# Mutating a minibinder against a periplasmic heavy metal sensor

The target is a periplasmic heavy metal sensor from Acidithiobacillaceae, possibly one domain of it.

Target sequence: MRKTLFSLFTLSALALAPMASMAADMPPPDHAPMQRPMHGGPRAEWMKNAPVPMLMPIVWRHAIELKLTPQQESQLETWRKDQKAQWETKRQTMESHNHALQTALLRGETGSALKPLEDAVLADHQAMLQRGIAQVDFVHKLLNAEQWQKVTAIYAKMEKGPKWGGWHKP

Starting minibinder: MKITEEEKKEIKEKLGPLAVEAAMIYLAQGGNFDDKEFLKDYANELPDDEISEENRKFFLKLAENAPESLIDYMIELMKEAGQ

A model of the two together, with the target as the first chain:
Amino acid sequence: MRKTLFSLFTLSALALAPMASMAADMPPPDHAPMQRPMHGGPRAEWMKNAPVPMLMPIVWRHAIELKLTPQQESQLETWRKDQKAQWETKRQTMESHNHALQTALLRGETGSALKPLEDAVLADHQAMLQRGIAQVDFVHKLLNAEQWQKVTAIYAKMEKGPKWGGWHKP
Amino acid sequence: MKITEEEKKEIKEKLGPLAVEAAMIYLAQGGNFDDKEFLKDYANELPDDEISEENRKFFLKLAENAPESLIDYMIELMKEAGQ
């Protein structure tokens, strides 16, 4: 029962690309809302180690401490909106690739018949990694050296402390 | 649809730290979600000892009715918390 966001890291970004589209193709599951997140969700994915440090939330959260200029803030917002728009289209394509491979496997296809379908799924995973690397590169180029050093120091503290940055508690 | 100023006060009071966390997670993935789905999945993922059932229902109601406005306000709260 992984229909909802089984929410693996970038998988959750992929696999849950159009819930509406998936819902149209599947019978409604029995819902116990509290049990669905037991398989992982956005918070669980945030807490996993990943090779790419996601710096954008640190920059946004600490914008005043970093002394971001209005131009830097504008460029961050433009970047965020552009990435979201591009990703919505890519999410649908990636879901199509996942579905095609699943369908072929369930039909018993093997060997070289699967290769193009496997390659499409692998290329999607590579693109996701490259997108994360590009985010780091964008932040590095946007920020001056002092701002960059603060961001990396904040990231290092977050890795050693509570997973969500623990200095604010309710 | 947009959340009201009264709802913003209630969100900050009842959900503040959770809203900040959700904004951090949302931005860490570049907003690569359907906004409504993200908010619902986040709210449902929270264990009962981190959110009361009343506050979970409030979060889910906002997610259903005004998901984009809720995301925007959670980002505002995250920026306030980083001051």

All structures and binding effects here are computed, not measured.

## 1. What happens when E45D shortens a glutamate in binder helix 2?

Predicted binding is weaker, so the starting design remains the running best. Binder E45 lies against target G41, P42 and R43 and hydrogen-bonds to the backbone of G41, R43 and A44. With aspartate, the binder has no reliable placement. The charge is the same, which suggests that reach matters.

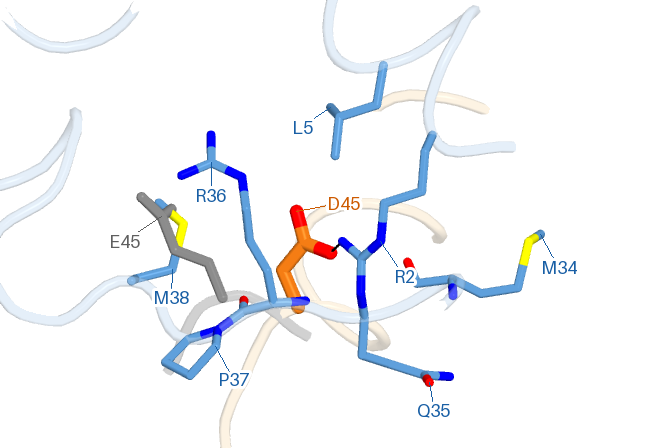
E45D is shown with target R2, L5 and M34 to M38, with the old side chain gray, the new one orange and target residues blue. Here and below, any dashes link polar atoms that lie close in one sampled model; the text counts only contacts that most of the models share.

## 2. How does the binder fare with N32I in a loop and K57Q in helix 3?

The pair is predicted to be beneficial, and this candidate becomes the running best. Binder N32 touched target W87 and hydrogen-bonded to R131. I32 nestles against W87, M128 and R131, its backbone bonds to R91, and the backbone of binder G30 now bonds to R131.

A nonpolar side chain plausibly suits the tryptophan and methionine. Binder position 57 has no lasting target contact either way, but the two mutations cannot be credited separately.

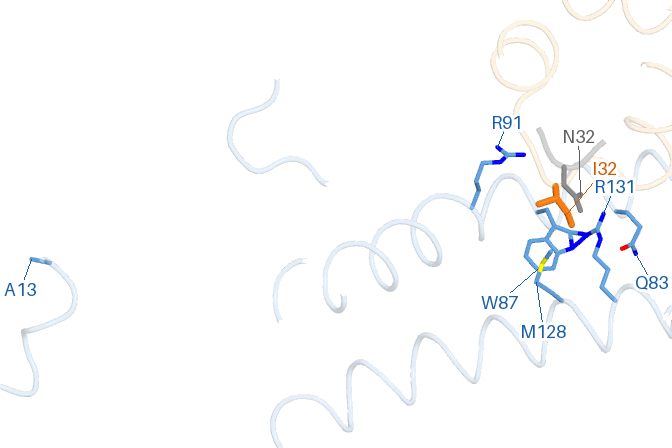
N32I is shown with target residues including W87, R91, M128 and R131.

## 3. What does D35Y do in binder helix 2?

The modelled interaction gets much weaker. Binder D35 formed a salt bridge with target K84, whereas tyrosine finds no stable partner and the binder shifts. The charge pair probably helps hold it in place.

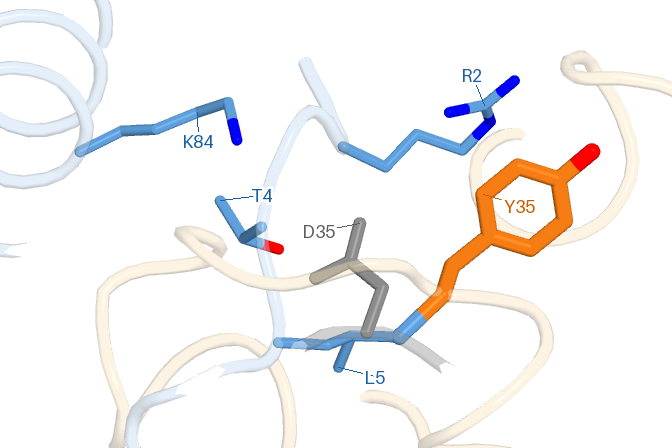
D35Y is shown with target R2, T4, L5 and K84.

## 4. What about V20A in binder helix 1, with D34F in a loop?

This candidate is expected to be a far weaker binder. Binder V20 only grazed target R61 and W167, and binder D34 only grazed R91, yet the variant has no convincing bound position. Such faint contacts do not explain so large a change.

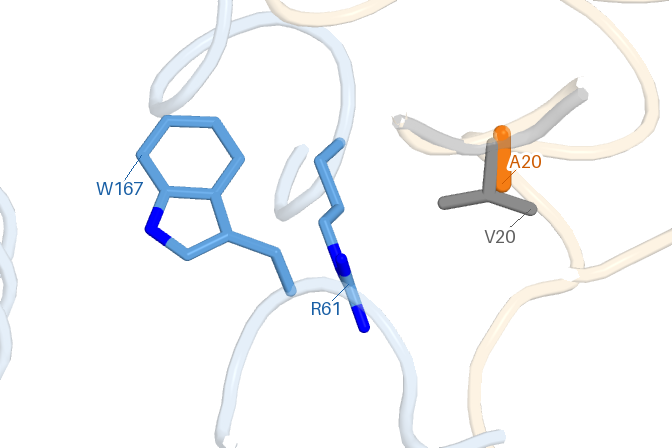
V20A, overlaid on the earlier design's pose, is shown with target R61 and W167.

## 5. How does binder helix 1 respond to E21T and L27N?

Predicted binding is sharply reduced. Binder E21 made a salt bridge with target R43, and binder L27 rested against P57 and W60. The variant's placement is uncertain. Losing the charge or putting a polar amide against nonpolar rings could each be responsible.

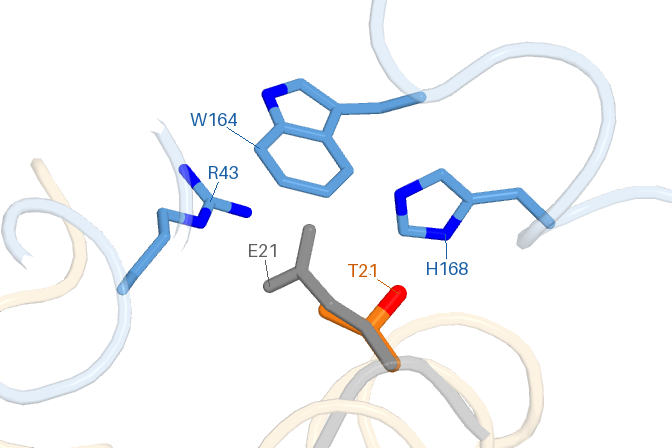
E21T, overlaid on the earlier design's pose, is shown with target R43, W164 and H168.

## 6. What if E45F puts an aromatic ring in binder helix 2?

The mutation is predicted to be deleterious. Phenylalanine cannot make the glutamate's hydrogen bonds to the target backbone and lies against target D30 instead. The binder moves, and its I25, F38 and D41 all leave target P42. Together with E45D, this suggests the loop needs both length and hydrogen bonding from this side chain.

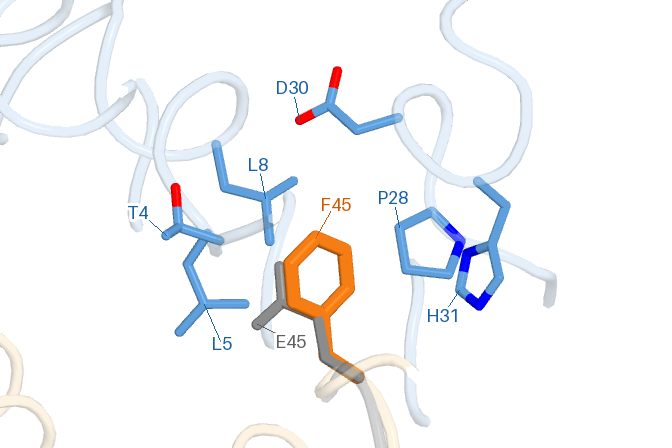
E45F is shown with target residues including P28, D30 and H31, with the old binder overlaid on the new pose.

## 7. What follows from V20Y and L27P in binder helix 1?

Predicted binding is far weaker, and no dependable arrangement emerges. Proline removes the leucine that covered target P57 and W60, and it tends to disrupt helices. Tyrosine might also crowd target R61 and W167, which valine only brushed. Either could contribute.

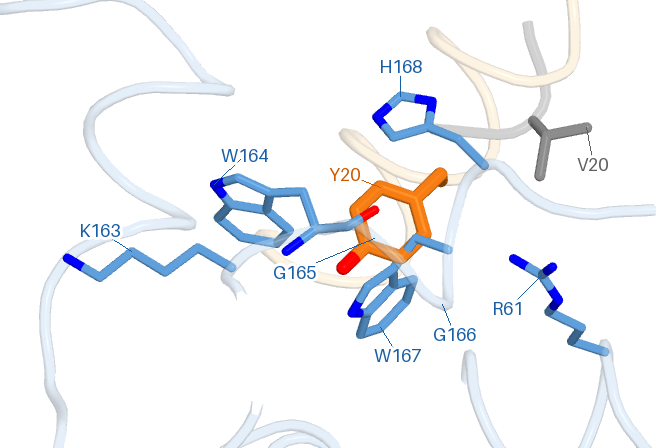
V20Y, overlaid on the earlier design's pose, is shown with target R61 and K163 to H168.

## 8. What do the binder loop mutations E50I and Q83G bring?

The modelled interaction gets weaker. Binder E50 trades its salt bridge to target R43 for an isoleucine contact with H39. At the binder's tail, G83 only skims target I64, which Q83 leaned on. The binder shifts and its E21 also stops pairing with R43, so lost charge pairing is a plausible cause.

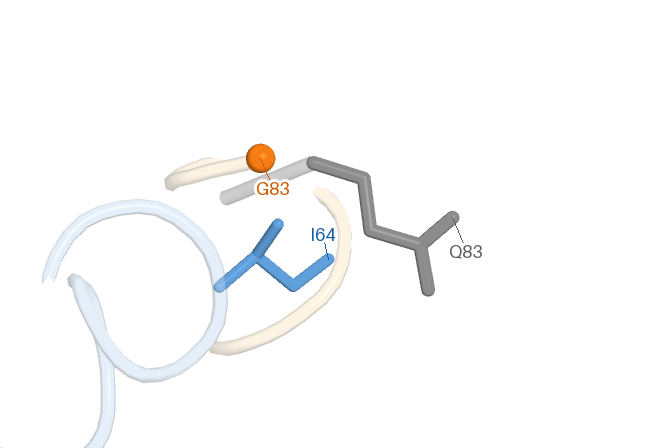
Q83G is shown with target I64.

## 9. And E50Q with Q83W, at the same binder positions?

Predicted binding is greatly reduced, with no trustworthy bound position. Glutamine keeps the glutamate's shape but lacks the charge to pair with target R43. Tryptophan adds bulk where binder Q83 met target I64. Their separate effects are unknown.

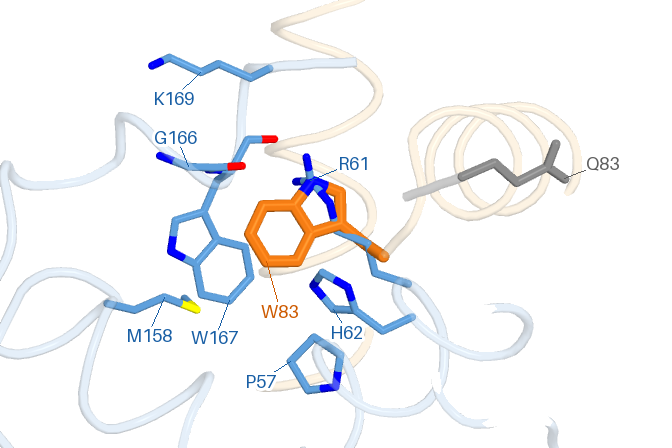
Q83W, overlaid on the earlier design's pose, is shown with target residues including P57, R61, H62 and W167.

## 10. What does V20A do alone in binder helix 1?

This candidate is expected to be a weaker binder. Alanine loses the valine's light touch on target R61 and W167, so even that contact may count. The drop is smaller than in candidate 4, suggesting that D34F added to the loss there.

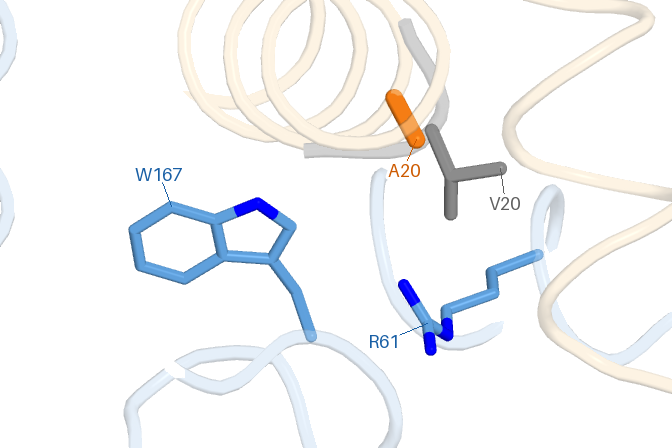
V20A is shown with target R61 and W167.

## 11. What does E50A do alone in its binder loop?

Predicted binding is reduced. Like I50, binder A50 touches target H39 instead of pairing with R43. Again the binder shifts and its E21 loses R43. Every uncharged replacement tried here accompanies a predicted loss, and this single mutation most directly implicates the glutamate.

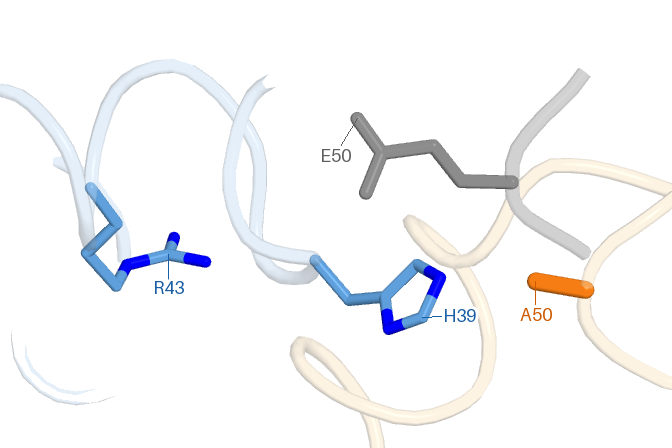
E50A is shown with target H39 and R43.

## 12. What changes with I25M in binder helix 1?

The mutation is predicted to be neutral and is not kept. Methionine retains the isoleucine's contacts with target P42 and R43 but not W46. This spot appears to accept either nonpolar shape.

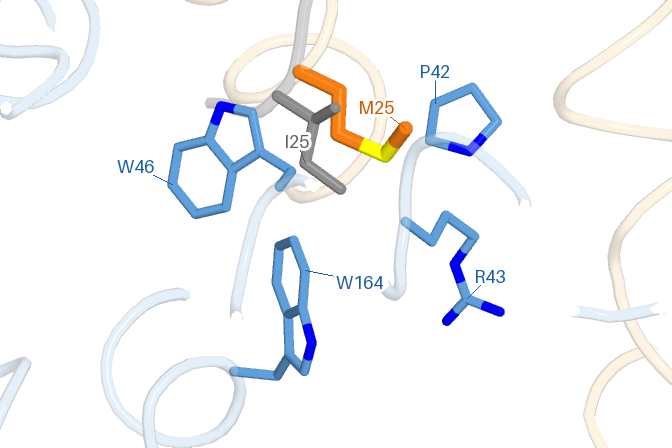
I25M is shown with target P42, R43, W46 and W164.

## 13. How do N55D in binder helix 3 and M78V in helix 4 fare?

Predicted binding is stronger, and both mutations join N32I and K57Q in the running best. Binder V78 sits against target W60 and R61, as methionine did, while position 55 has no persistent target contact before or after.

The binder resettles, bringing its Y26 to target R80 and its L27 to M56, while losing contacts with W46 and M54. The smaller valine may permit this, but neither mutation is tested alone.

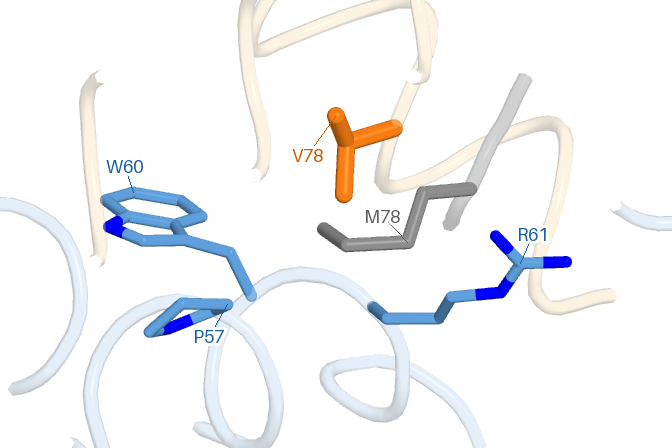
M78V is shown with target P57, W60 and R61.

## 14. What about I32F in a binder loop, with K79V in helix 4?

The pair is predicted to be strongly deleterious, leaving the binder's position unresolved. Binder I32 fitted against target W87, M128 and R131, where a ring may be too bulky. Binder K79 lay along target W60 and A63 and formed a salt bridge with E73, which valine cannot do. Either mutation could be the cause.

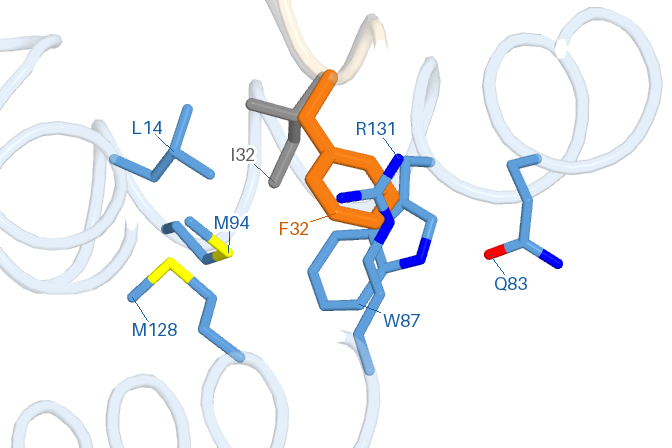
I32F, overlaid on the earlier design's pose, is shown with target residues including W87, M128 and R131.

## 15. What does I71E do in binder helix 4?

Predicted binding is essentially unchanged, so the running best keeps I71. The isoleucine hardly reached target R80, whereas glutamate forms salt bridges with R80 and K84. Meanwhile, binder Y26 loses R80 and binder L27 loses M56. These gains and losses may cancel.

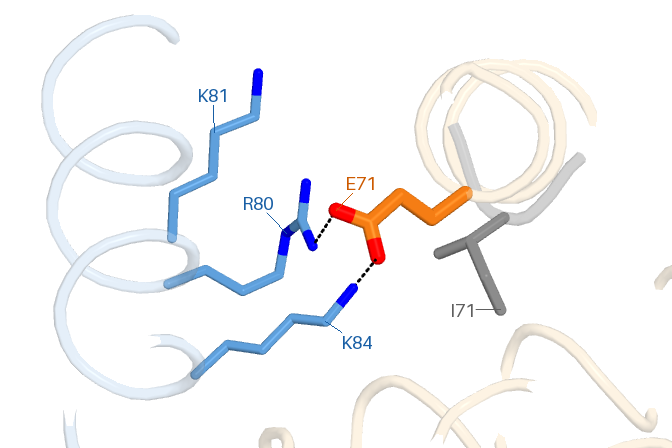
I71E is shown with target R80, K81 and K84.

## 16. What happens with A66P in a binder loop?

The modelled interaction gets stronger, and A66P enters the running best. Neither alanine nor proline holds a target contact here, so the effect is presumably indirect, perhaps through a stiffer loop. The binder shifts, and its P17 and L18 reach target H168, although its I32 leaves target M128.

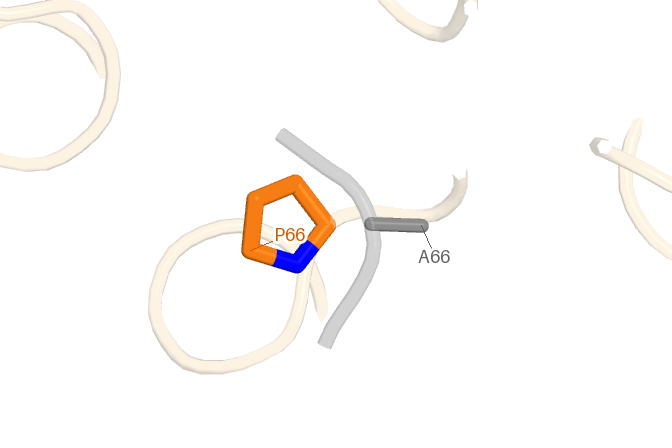
A66P is shown with no target residue near enough to draw.

## 17. What comes of E45R in binder helix 2, with I75Y in helix 4?

Predicted binding is much weaker, and the variant has no credible placement. Binder E45 hydrogen-bonded to the backbone of target R43, and arginine would bring like charges together there. Tyrosine may also crowd target W60 and R80, where binder I75 sat. The two effects cannot be separated.

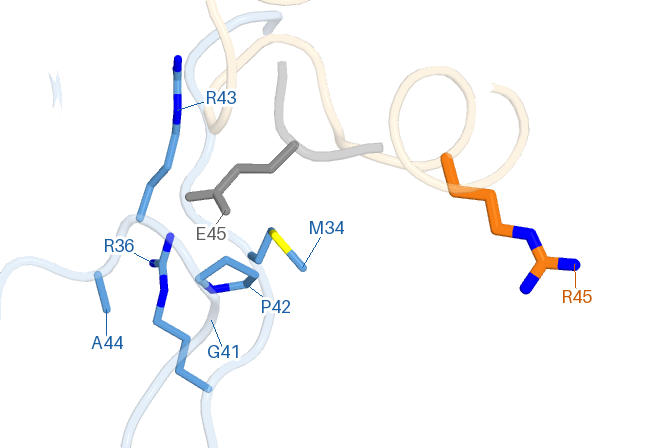
E45R, overlaid on the earlier design's pose, is shown with target M34, R36 and G41 to A44.

## What does this target want from a binder?

Candidate 16 is the best overall, carrying N32I, N55D, K57Q, A66P and M78V. Its predicted binding is far stronger than the starting design's, and its interface is modelled with confidence.

Final sequence: MKITEEEKKEIKEKLGPLAVEAAMIYLAQGGIFDDKEFLKDYANELPDDEISEEDRQFFLKLAENPPESLIDYMIELVKEAGQ

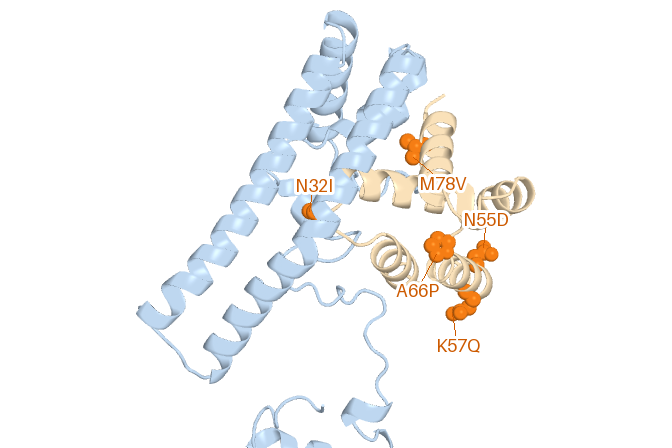
The final complex shows the target in pale blue, the binder in pale orange and side chains that differ from the start as orange spheres.

The predictions favor acidic side chains facing the target's basic ones. Binder E21, E45 and E50 surround target R43, and binder D35 pairs with K84. Single mutations support E45, E50 and D35, while the case for E21 and for binder K79, which pairs with target E73, rests on contacts and double mutations.

They also favor moderately sized nonpolar side chains: binder M24, L27, I75 and V78 across target P57, W60 and R61, V20 at W167, I32 at W87, and isoleucine or methionine at position 25 beside P42. Away from the interface, proline at binder position 66 is predicted to help.

The predictions argue against shortening E45, removing the charges at binder positions 35, 45 or 50, and trimming V20 to alanine. Every candidate that introduces an aromatic side chain is predicted to bind more weakly, though most carry a second mutation. Extra salt bridges, as with I71E, do not by themselves ensure a predicted gain.